# Fitting a nanobody to a CopC domain

The target, a CopC domain-containing protein from Alphaproteobacteria: MRLITFALLVLAATSTGALAHSKAEQTTPANEATVASVDVIEMRFDDPMRVTAISMTGPDGDVAIARETGMDAVTEFRALPPAGLPDGAYTVDWRGLSSDGHPMQGTFGFTIAD

The starting binder, a nanobody: QVQLVESGGGLVQAGGSLRLSCAASGSTFGIEVMGWYRQAPGKQRELVAAITSEGMTFYADSVKGRFTISRGNAKNTVYLQMNSLSVEDTAVYYCAAIKDELDRDTGQSTWVAYWGQGTQVTVSS

Predicted starting complex, target first:
């Protein structure tokens, strides 16, 4: 039992990027903001980020958003939500790869109150 | 928990072609991205090409139109066909697999990269 756990620890110790969590330096809407409406989801990164997955969840469940930014590494990512989002709390989760291949992920949230 | 074995590197003349292979083994459930990165002497490691579990591909601008990534029948094998090679393609090429790792003790998932040991590609003029 301990031998198997020991081998697992050795593998985990070599994956320093595995423990990295990151947030976007700046988001639209800002994290924890209350806004009247949302026309765009934006994320700004200090270093180029290839966003490989992004999802949004609102008061009625998953919200489909359309990537304006493709799969290139960028410092500014944009996606378009549908029109007419209901009032309530929203959470955006994203995953990405740094330019040298480290996996990154983050989350931010906002409230729509119109 | 994931082992990656690269093959297919070597010495090739400019204008030539090589095909790299990478096979993943071990705990391969949850691999969402596989691909190739490269590192030339004195440079940072950079993306070359990758493919998602859903079949979406993406490439560095410097290799678009010349390199093609594809997946083997077993899903845990990827190939990189490299055509029209130039001296600037000389590097160590690393296979990478990116997966969700579930920590059985905490129940939390983290997004983790696994790397092969690399295969040398050398393009001579």
């Amino acid at each position: 039992m301990r031998l198997i756990t020991f081998a697992l620890l050795v593998l985990a110790a070599t994956s320093t990027g595995a423990l990295a969590h990151s947030k976007a330096e700046q988001t639209t809407p800002a994290n924890e903001a209350t806004v009247a409406s949302v026309d765009v989801i934006e994320m700004r990164f200090d270093d180029p980020m290839r966003v490989t997955a992004i999802s949004m969840t609102g008061p009625d469940g998953d919200v489909a958003i359309a990537r304006e930014t493709g799969m290139d590494a960028v410092t500014e990512f944009r996606a378009l939500p549908p029109a007419g989002l209901p009032d309530g709390a929203y959470t955006v989760d994203w995953r990405g790869l740094s330019s040298d291949g480290h996996p990154m992920q983050g989350t931010f949230g906002f409230t729509i109150a119109d | 928990q994931v082992q990656l074995v690269e093959s297919g590197g070597g010495l090739v003349q400019a204008g030539g072609s090589l095909r790299l292979s990478c096979a993943a083994s071990g705990s391969t459930f949850g691999i969402e991205v596989m691909g190739w990165y490269r590192q030339a002497p004195g440079k940072q490691r950079e993306l070359v090409a990758a493919i998602t579990s859903e079949g979406m591909t993406f490439y560095a601008d410097s290799v678009k139109g010349r390199f093609t990534i594809s997946r083997g029948n077993a899903k845990n094998t990827v190939y990189l066909q490299m055509n029209s090679l130039s001296v600037e393609d000389t590097a160590v090429y690393y296979c990478a697999a990116i997966k969700d790792e579930l920590d059985r003790d905490t129940g939390q998932s983290t997004w983790v990269a696994y790397w092969g040991q690399g295969t040398q590609v050398t393009v001579s003029s």

The site spans target strands carrying Arg50, Thr52, Arg95, Leu97 and Pro103, plus loop residues such as Met71. Numbering runs sequentially along each chain, not by an antibody scheme. Nothing here is measured: every structure and outcome is a computed prediction.

## 1. Glutamate 32 to tryptophan

Problem: In the binder's CDR1, Glu32 forms a salt bridge with target Arg95. What happens to binding with tryptophan there?

Solution: Predicted binding decreases, and the starting sequence remains the working design. No reliable pose emerges, so lost charge pairing and added bulk are only possible causes.

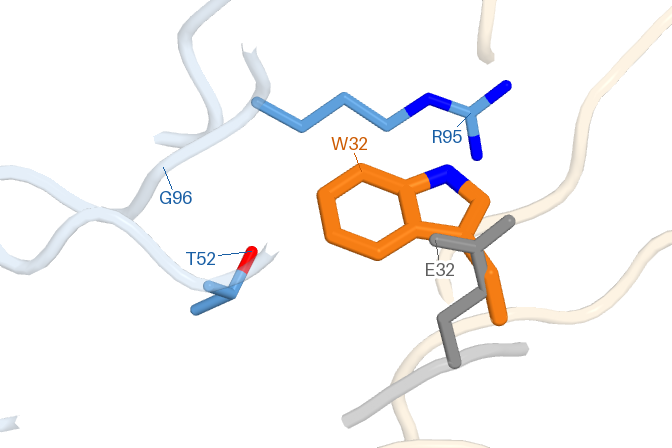
Glutamate 32 to tryptophan near target Thr52, Arg95 and Gly96, with the old side chain gray, the new orange and the target blue. Throughout, dashed lines are the polar contacts of just the one model drawn; the text goes by what most predictions agree on, which may be fewer bonds.

## 2. Valine 112 to glycine

Problem: Val112 in CDR3 only grazes target Pro103. Is glycine cause for worry?

Solution: No, it seems to leave predicted binding alone, and valine stays. The pose shifts and Gly112 makes no lasting contact, suggesting that valine's light touch matters little.

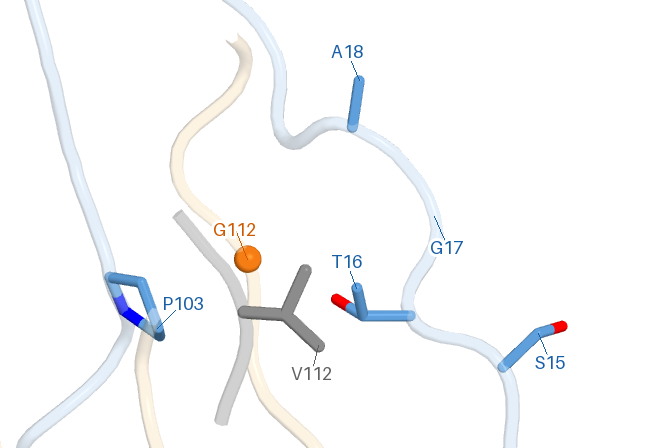
Valine 112 to glycine, with target Pro103 and Ser15 through Ala18.

## 3. Phenylalanine 58 to methionine, serine 109 to isoleucine

Problem: Phe58 in CDR2 rests against target Arg50, Thr52 and Met71, while Ser109 in CDR3 has no consistent partner. True or false: replacing both loosens binding.

Solution: False; predicted binding is far tighter, and this becomes the working design. Met58 lies against target Thr52 and Met71, and Ile109 brushes target Gln105. Binder Val33 reaches target Thr52, while binder Glu32 loses its salt bridge. Flexible methionine may fit better than a rigid ring, but this design cannot separate the two replacements.

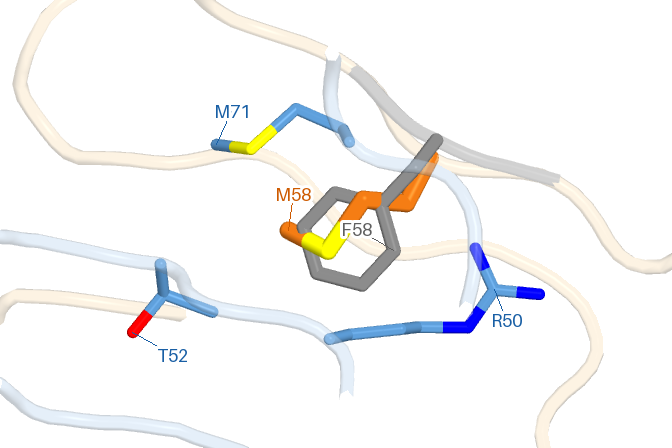
Phenylalanine 58 to methionine near target Arg50, Thr52 and Met71, with the old binder overlaid on the new pose.

## 4. Methionine 58 to isoleucine

Problem: Binder Met58 sits against target Thr52 and Met71. What is the consequence of isoleucine, in brief?

Solution: Reduced predicted binding, so methionine stays. Ile58 touches target Arg50 and Met71, but both it and binder Val33 lose target Thr52. Branching next to the backbone may suit this spot poorly.

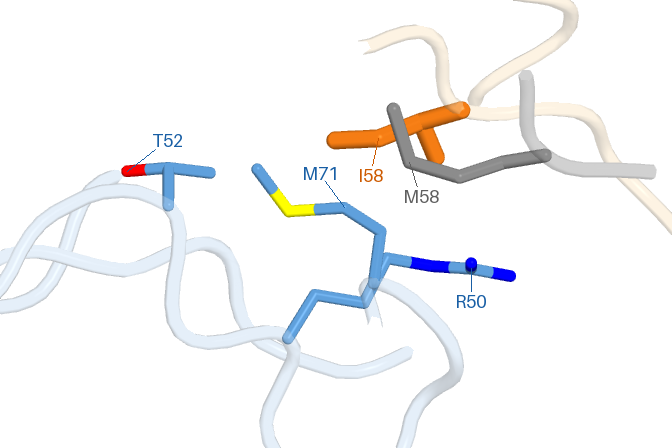
Methionine 58 to isoleucine, with target Arg50, Thr52 and Met71.

## 5. Isoleucine 98 to arginine, aspartate 100 to glutamate

Problem: In CDR3, Ile98 leans on target Leu97 and Asp100 pairs with target Arg95. Is the effect of replacing both positive, negative or null?

Solution: Strongly negative for predicted affinity, so neither is kept. There is no dependable pose to inspect. Burying a charge beside leucine could be costly, as could lengthening the acid.

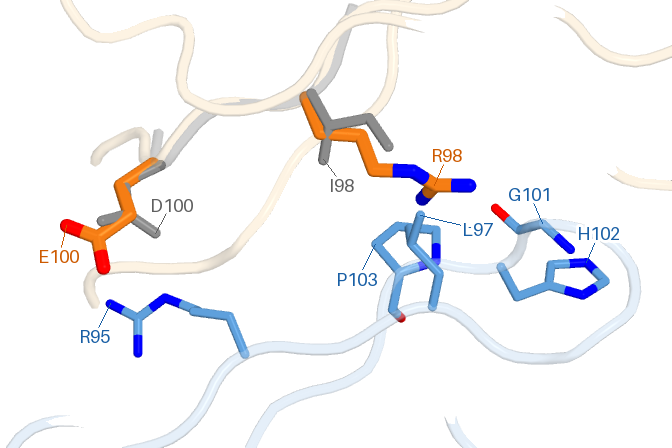
Isoleucine 98 to arginine and aspartate 100 to glutamate, overlaid on the earlier pose near target Arg95, Leu97 and Pro103.

## 6. Tyrosine 59 to leucine, aspartate 100 to glutamate

Problem: The backbone of Tyr59 in CDR2 hydrogen-bonds to target Arg50, and binder Asp100 pairs with target Arg95. What happens when both change?

Solution: Predicted binding falls sharply, and the pair is dropped. Glu100 keeps the salt bridge and binder Glu32 regains its own, but Leu59 only skims Arg50. Packing by binder Leu47, Met58 and Ile98 also loses ground. Extra charge pairing apparently cannot compensate, though either replacement could be responsible.

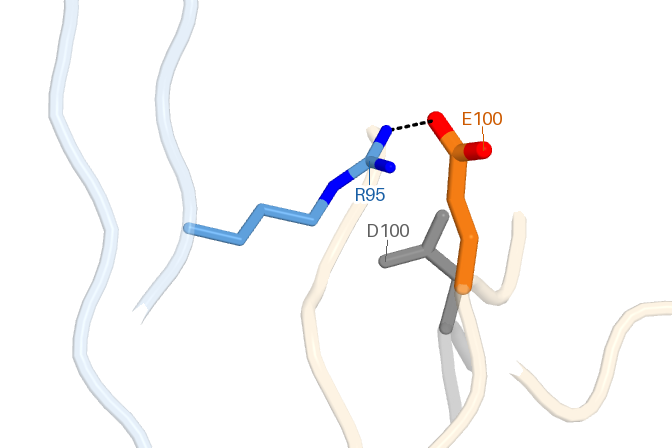
Aspartate 100 to glutamate, with target Arg95.

## 7. Threonine 110 to glutamine

Problem: Thr110 in CDR3 lightly touches target Gln105. Should we worry about glutamine here?

Solution: No, modelled binding is about the same, and threonine stays. The longer polar side chain makes the same glancing contact, so its reach seems to add nothing.

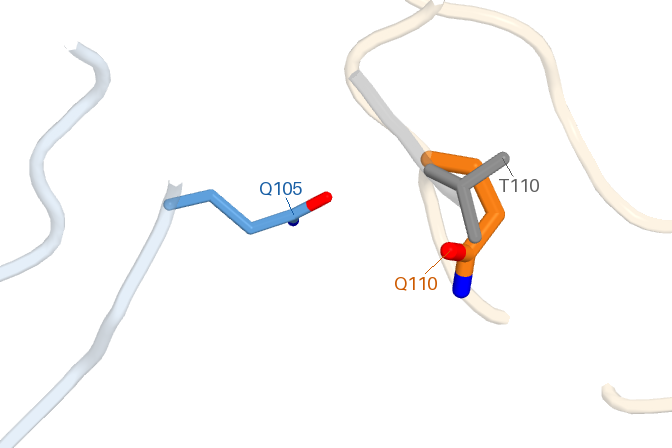
Threonine 110 to glutamine, with target Gln105.

## 8. Threonine 52 and methionine 58 to glutamine

Problem: In CDR2, binder Thr52 grazes the target's Thr52 and Met71, and binder Met58 presses against both. True or false: two glutamines bind less tightly.

Solution: True, far less tightly by prediction, and neither is kept. No trustworthy pose results. Polar amides may be poor company for target Met71, but their separate effects are unknown.

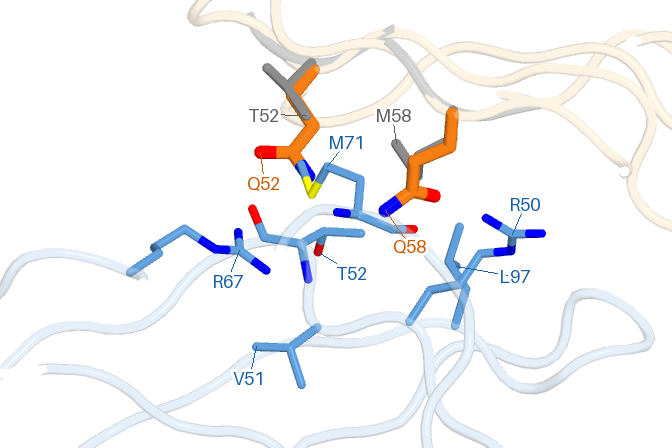
Threonine 52 and methionine 58 to glutamine, overlaid on the earlier pose near target Arg50, Thr52 and Met71.

## 9. Valine 112 to lysine

Problem: Binder Val112 still just reaches target Pro103. How would you sum up lysine's effect?

Solution: Enhanced predicted binding, giving a new working design. Lys112 has no stable target contact. Binder Tyr37 gains a hydrogen bond to target Gly101's backbone and binder Met58 reaches target Arg50, while binder Ile98 and Ala113 lose packing. The benefit may be indirect; the contacts do not clearly explain it.

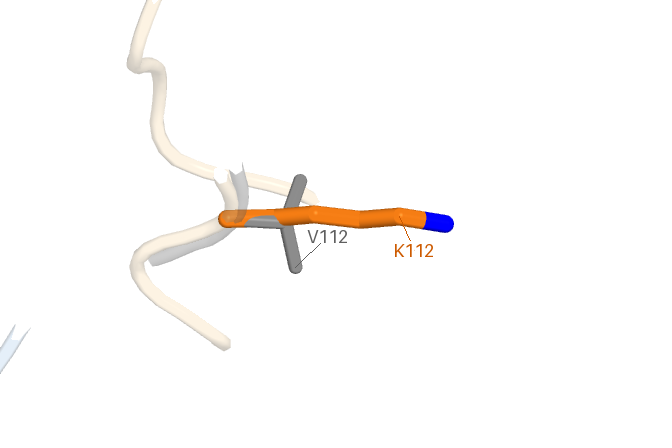
Valine 112 to lysine, with the old binder overlaid on the new pose and no target residue near enough to draw.

## 10. Methionine 58 to phenylalanine

Problem: Binder Met58 now contacts target Arg50, Thr52 and Met71. Is restoring phenylalanine positive, negative or null for affinity?

Solution: Strongly negative in the prediction, so methionine stays. The ring keeps those partners and adds target Leu97, but binder Tyr59 loses its hydrogen bond to target Arg50, and binder Lys64 its salt bridge to target Asp72. Its bulk may displace these neighbours, which suggests methionine contributes to the gain in design 3.

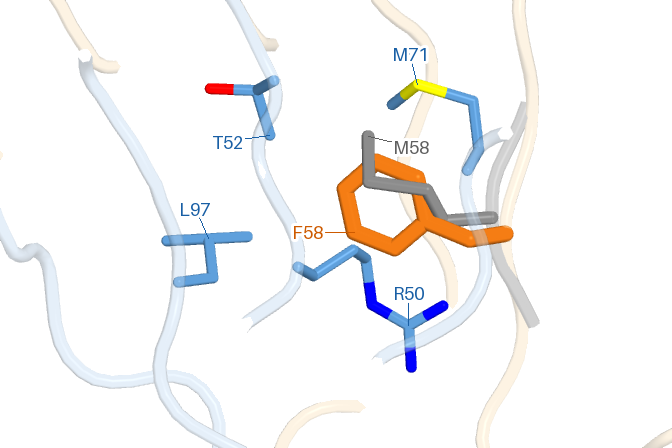
Methionine 58 to phenylalanine, with target Arg50, Thr52, Met71 and Leu97.

## 11. Glutamate 32 to tryptophan in a new setting

Problem: In the working design, Glu32 has no persistent target contact. What happens with tryptophan now?

Solution: Predicted binding drops steeply, and glutamate stays. Trp32 does lie against target Arg95, so the contacts leave the loss unexplained. With no salt bridge to break, size or lost negative charge may be the cause.

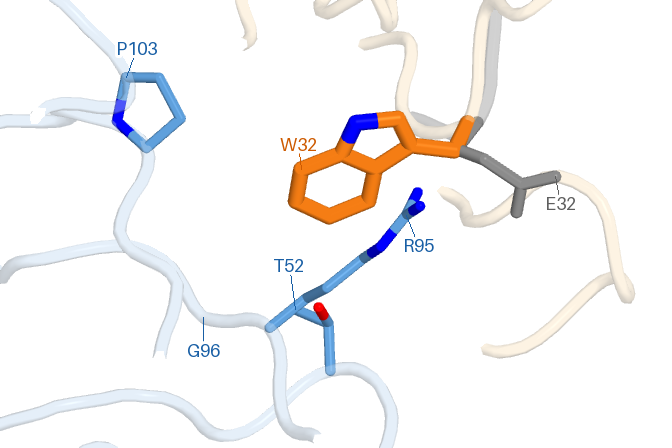
Glutamate 32 to tryptophan near target Thr52, Arg95 and Pro103, with the old binder overlaid on the new pose.

## 12. Phenylalanine 29 and isoleucine 109 to leucine

Problem: Phe29 in CDR1 has no regular target partner, while binder Ile109's backbone hydrogen-bonds to target Gln105. Are two leucines cause for concern?

Solution: Yes, binding is predicted to worsen, and both are dropped. Leu29 finds no partner either, and Leu109 loses the hydrogen bond, merely brushing target Arg95 and Gln105. That may outweigh packing regained by binder Ile98 and Ala113, though Leu29 could also disturb CDR1.

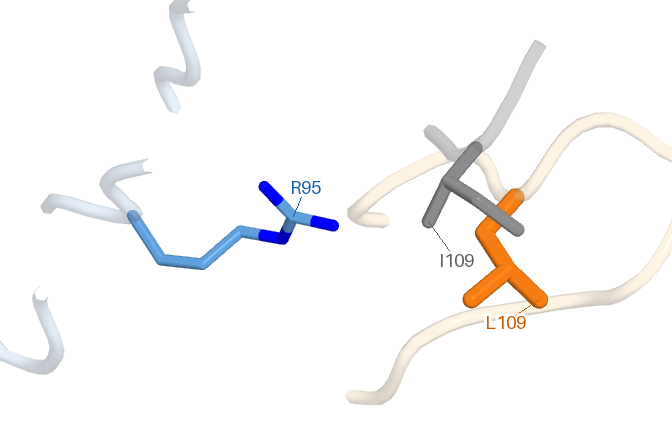
Isoleucine 109 to leucine near target Arg95, with the old binder overlaid on the new pose.

## 13. Tryptophan 111 to phenylalanine

Problem: Trp111 in CDR3 covers target Arg95, Pro103, Met104 and Gln105. It hydrogen-bonds to target Gly96's backbone and, through its own backbone, to Gln105. True or false: phenylalanine binds less tightly.

Solution: False; it is predicted to bind more tightly and joins the working design. Phe111 gives up only Gly96 and Met104. Binder Glu32, Thr52 and Met56 gain packing against target Ala53, Thr52 and Arg67, respectively. The smaller ring may let the other loops settle closer.

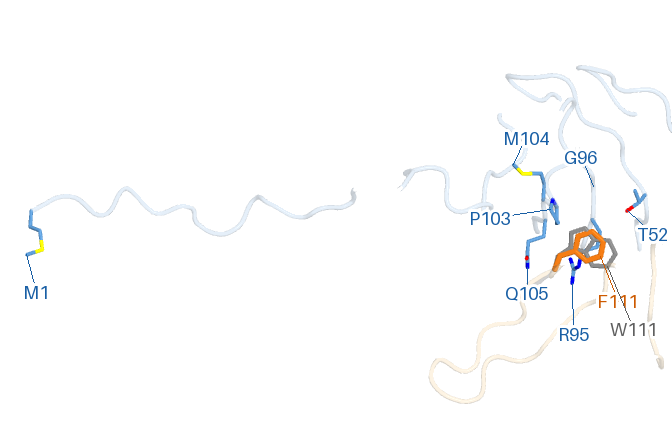
Tryptophan 111 to phenylalanine, with target Arg95, Gly96, Pro103, Met104 and Gln105.

## 14. Aspartate 100 to leucine

Problem: Binder Asp100 forms a salt bridge with target Arg95. In short, what does leucine do?

Solution: It reduces predicted binding, so aspartate stays. Leu100 rests against Arg95 without balancing its charge. Binder Glu32 takes up a salt bridge with that arginine, apparently an incomplete substitute.

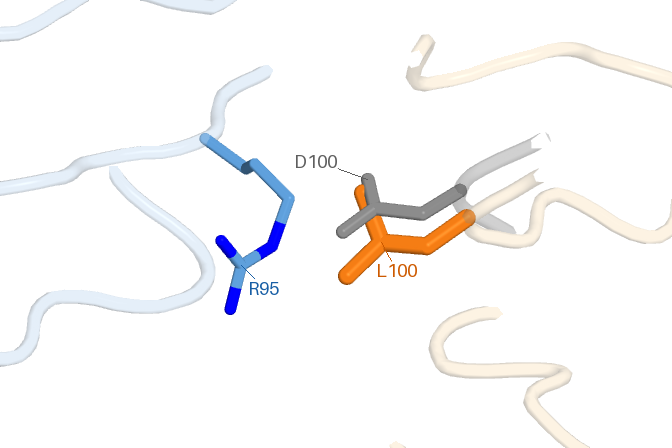
Aspartate 100 to leucine, with target Arg95.

## 15. Methionine 58 to leucine

Problem: Binder Met58 now lies against target Arg50 and Met71. Is leucine's effect positive, negative or null?

Solution: Roughly null for predicted affinity, and methionine stays. Leu58 keeps both partners. Like methionine, it is hydrophobic with neither a ring nor a branch beside the backbone, which may explain its fit.

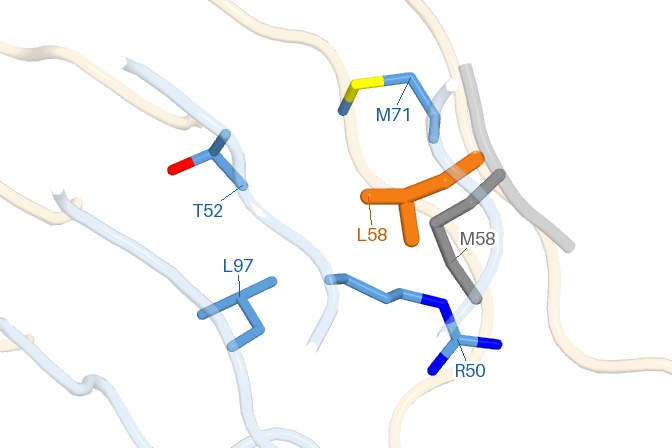
Methionine 58 to leucine, with target Arg50, Thr52, Met71 and Leu97.

## 16. Glutamate 32 to arginine

Problem: Binder Glu32 sits against target Ala53. What happens when its charge is reversed?

Solution: Predicted binding decreases, and glutamate stays. Arg32 lands near target Arg95, while binder Thr52 and Met56 lose their recently gained packing. Repulsion between the arginines is a likely cause.

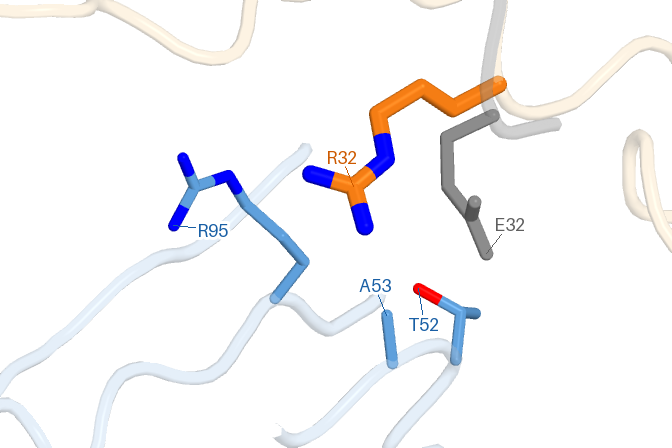
Glutamate 32 to arginine, with target Thr52, Ala53 and Arg95.

## What this target wants

The best overall is design 13: QVQLVESGGGLVQAGGSLRLSCAASGSTFGIEVMGWYRQAPGKQRELVAAITSEGMTMYADSVKGRFTISRGNAKNTVYLQMNSLSVEDTAVYYCAAIKDELDRDTGQITFKAYWGQGTQVTVSS

It carries phenylalanine 58 to methionine, serine 109 to isoleucine, tryptophan 111 to phenylalanine and valine 112 to lysine. It is predicted to bind far better than the start, with a confidently modelled interface.

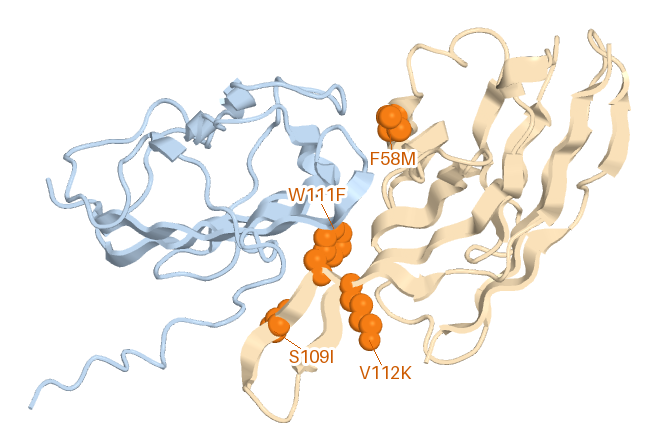
The final complex, with the target pale blue, the binder pale orange and the changed side chains as orange spheres.

The predictions favor methionine or leucine at binder position 58, against target Arg50 and Met71. At binder 111 they prefer phenylalanine to tryptophan across target Arg95, Pro103 and Gln105, with the backbones of binder 109 and 111 hydrogen-bonding to Gln105. Near target Arg95 they favor the binder's acids: Asp100 for the salt bridge, and Glu32 close by. Lysine at binder 112 helps for unclear reasons.

On the binder, they argue against phenylalanine or isoleucine at 58, tryptophan or arginine at 32, and leucine at 100. Glutamine at 52 or 58, arginine at 98, glutamate at 100 and leucine at 29, 59 or 109 also deserve caution, though each appears only in a paired replacement.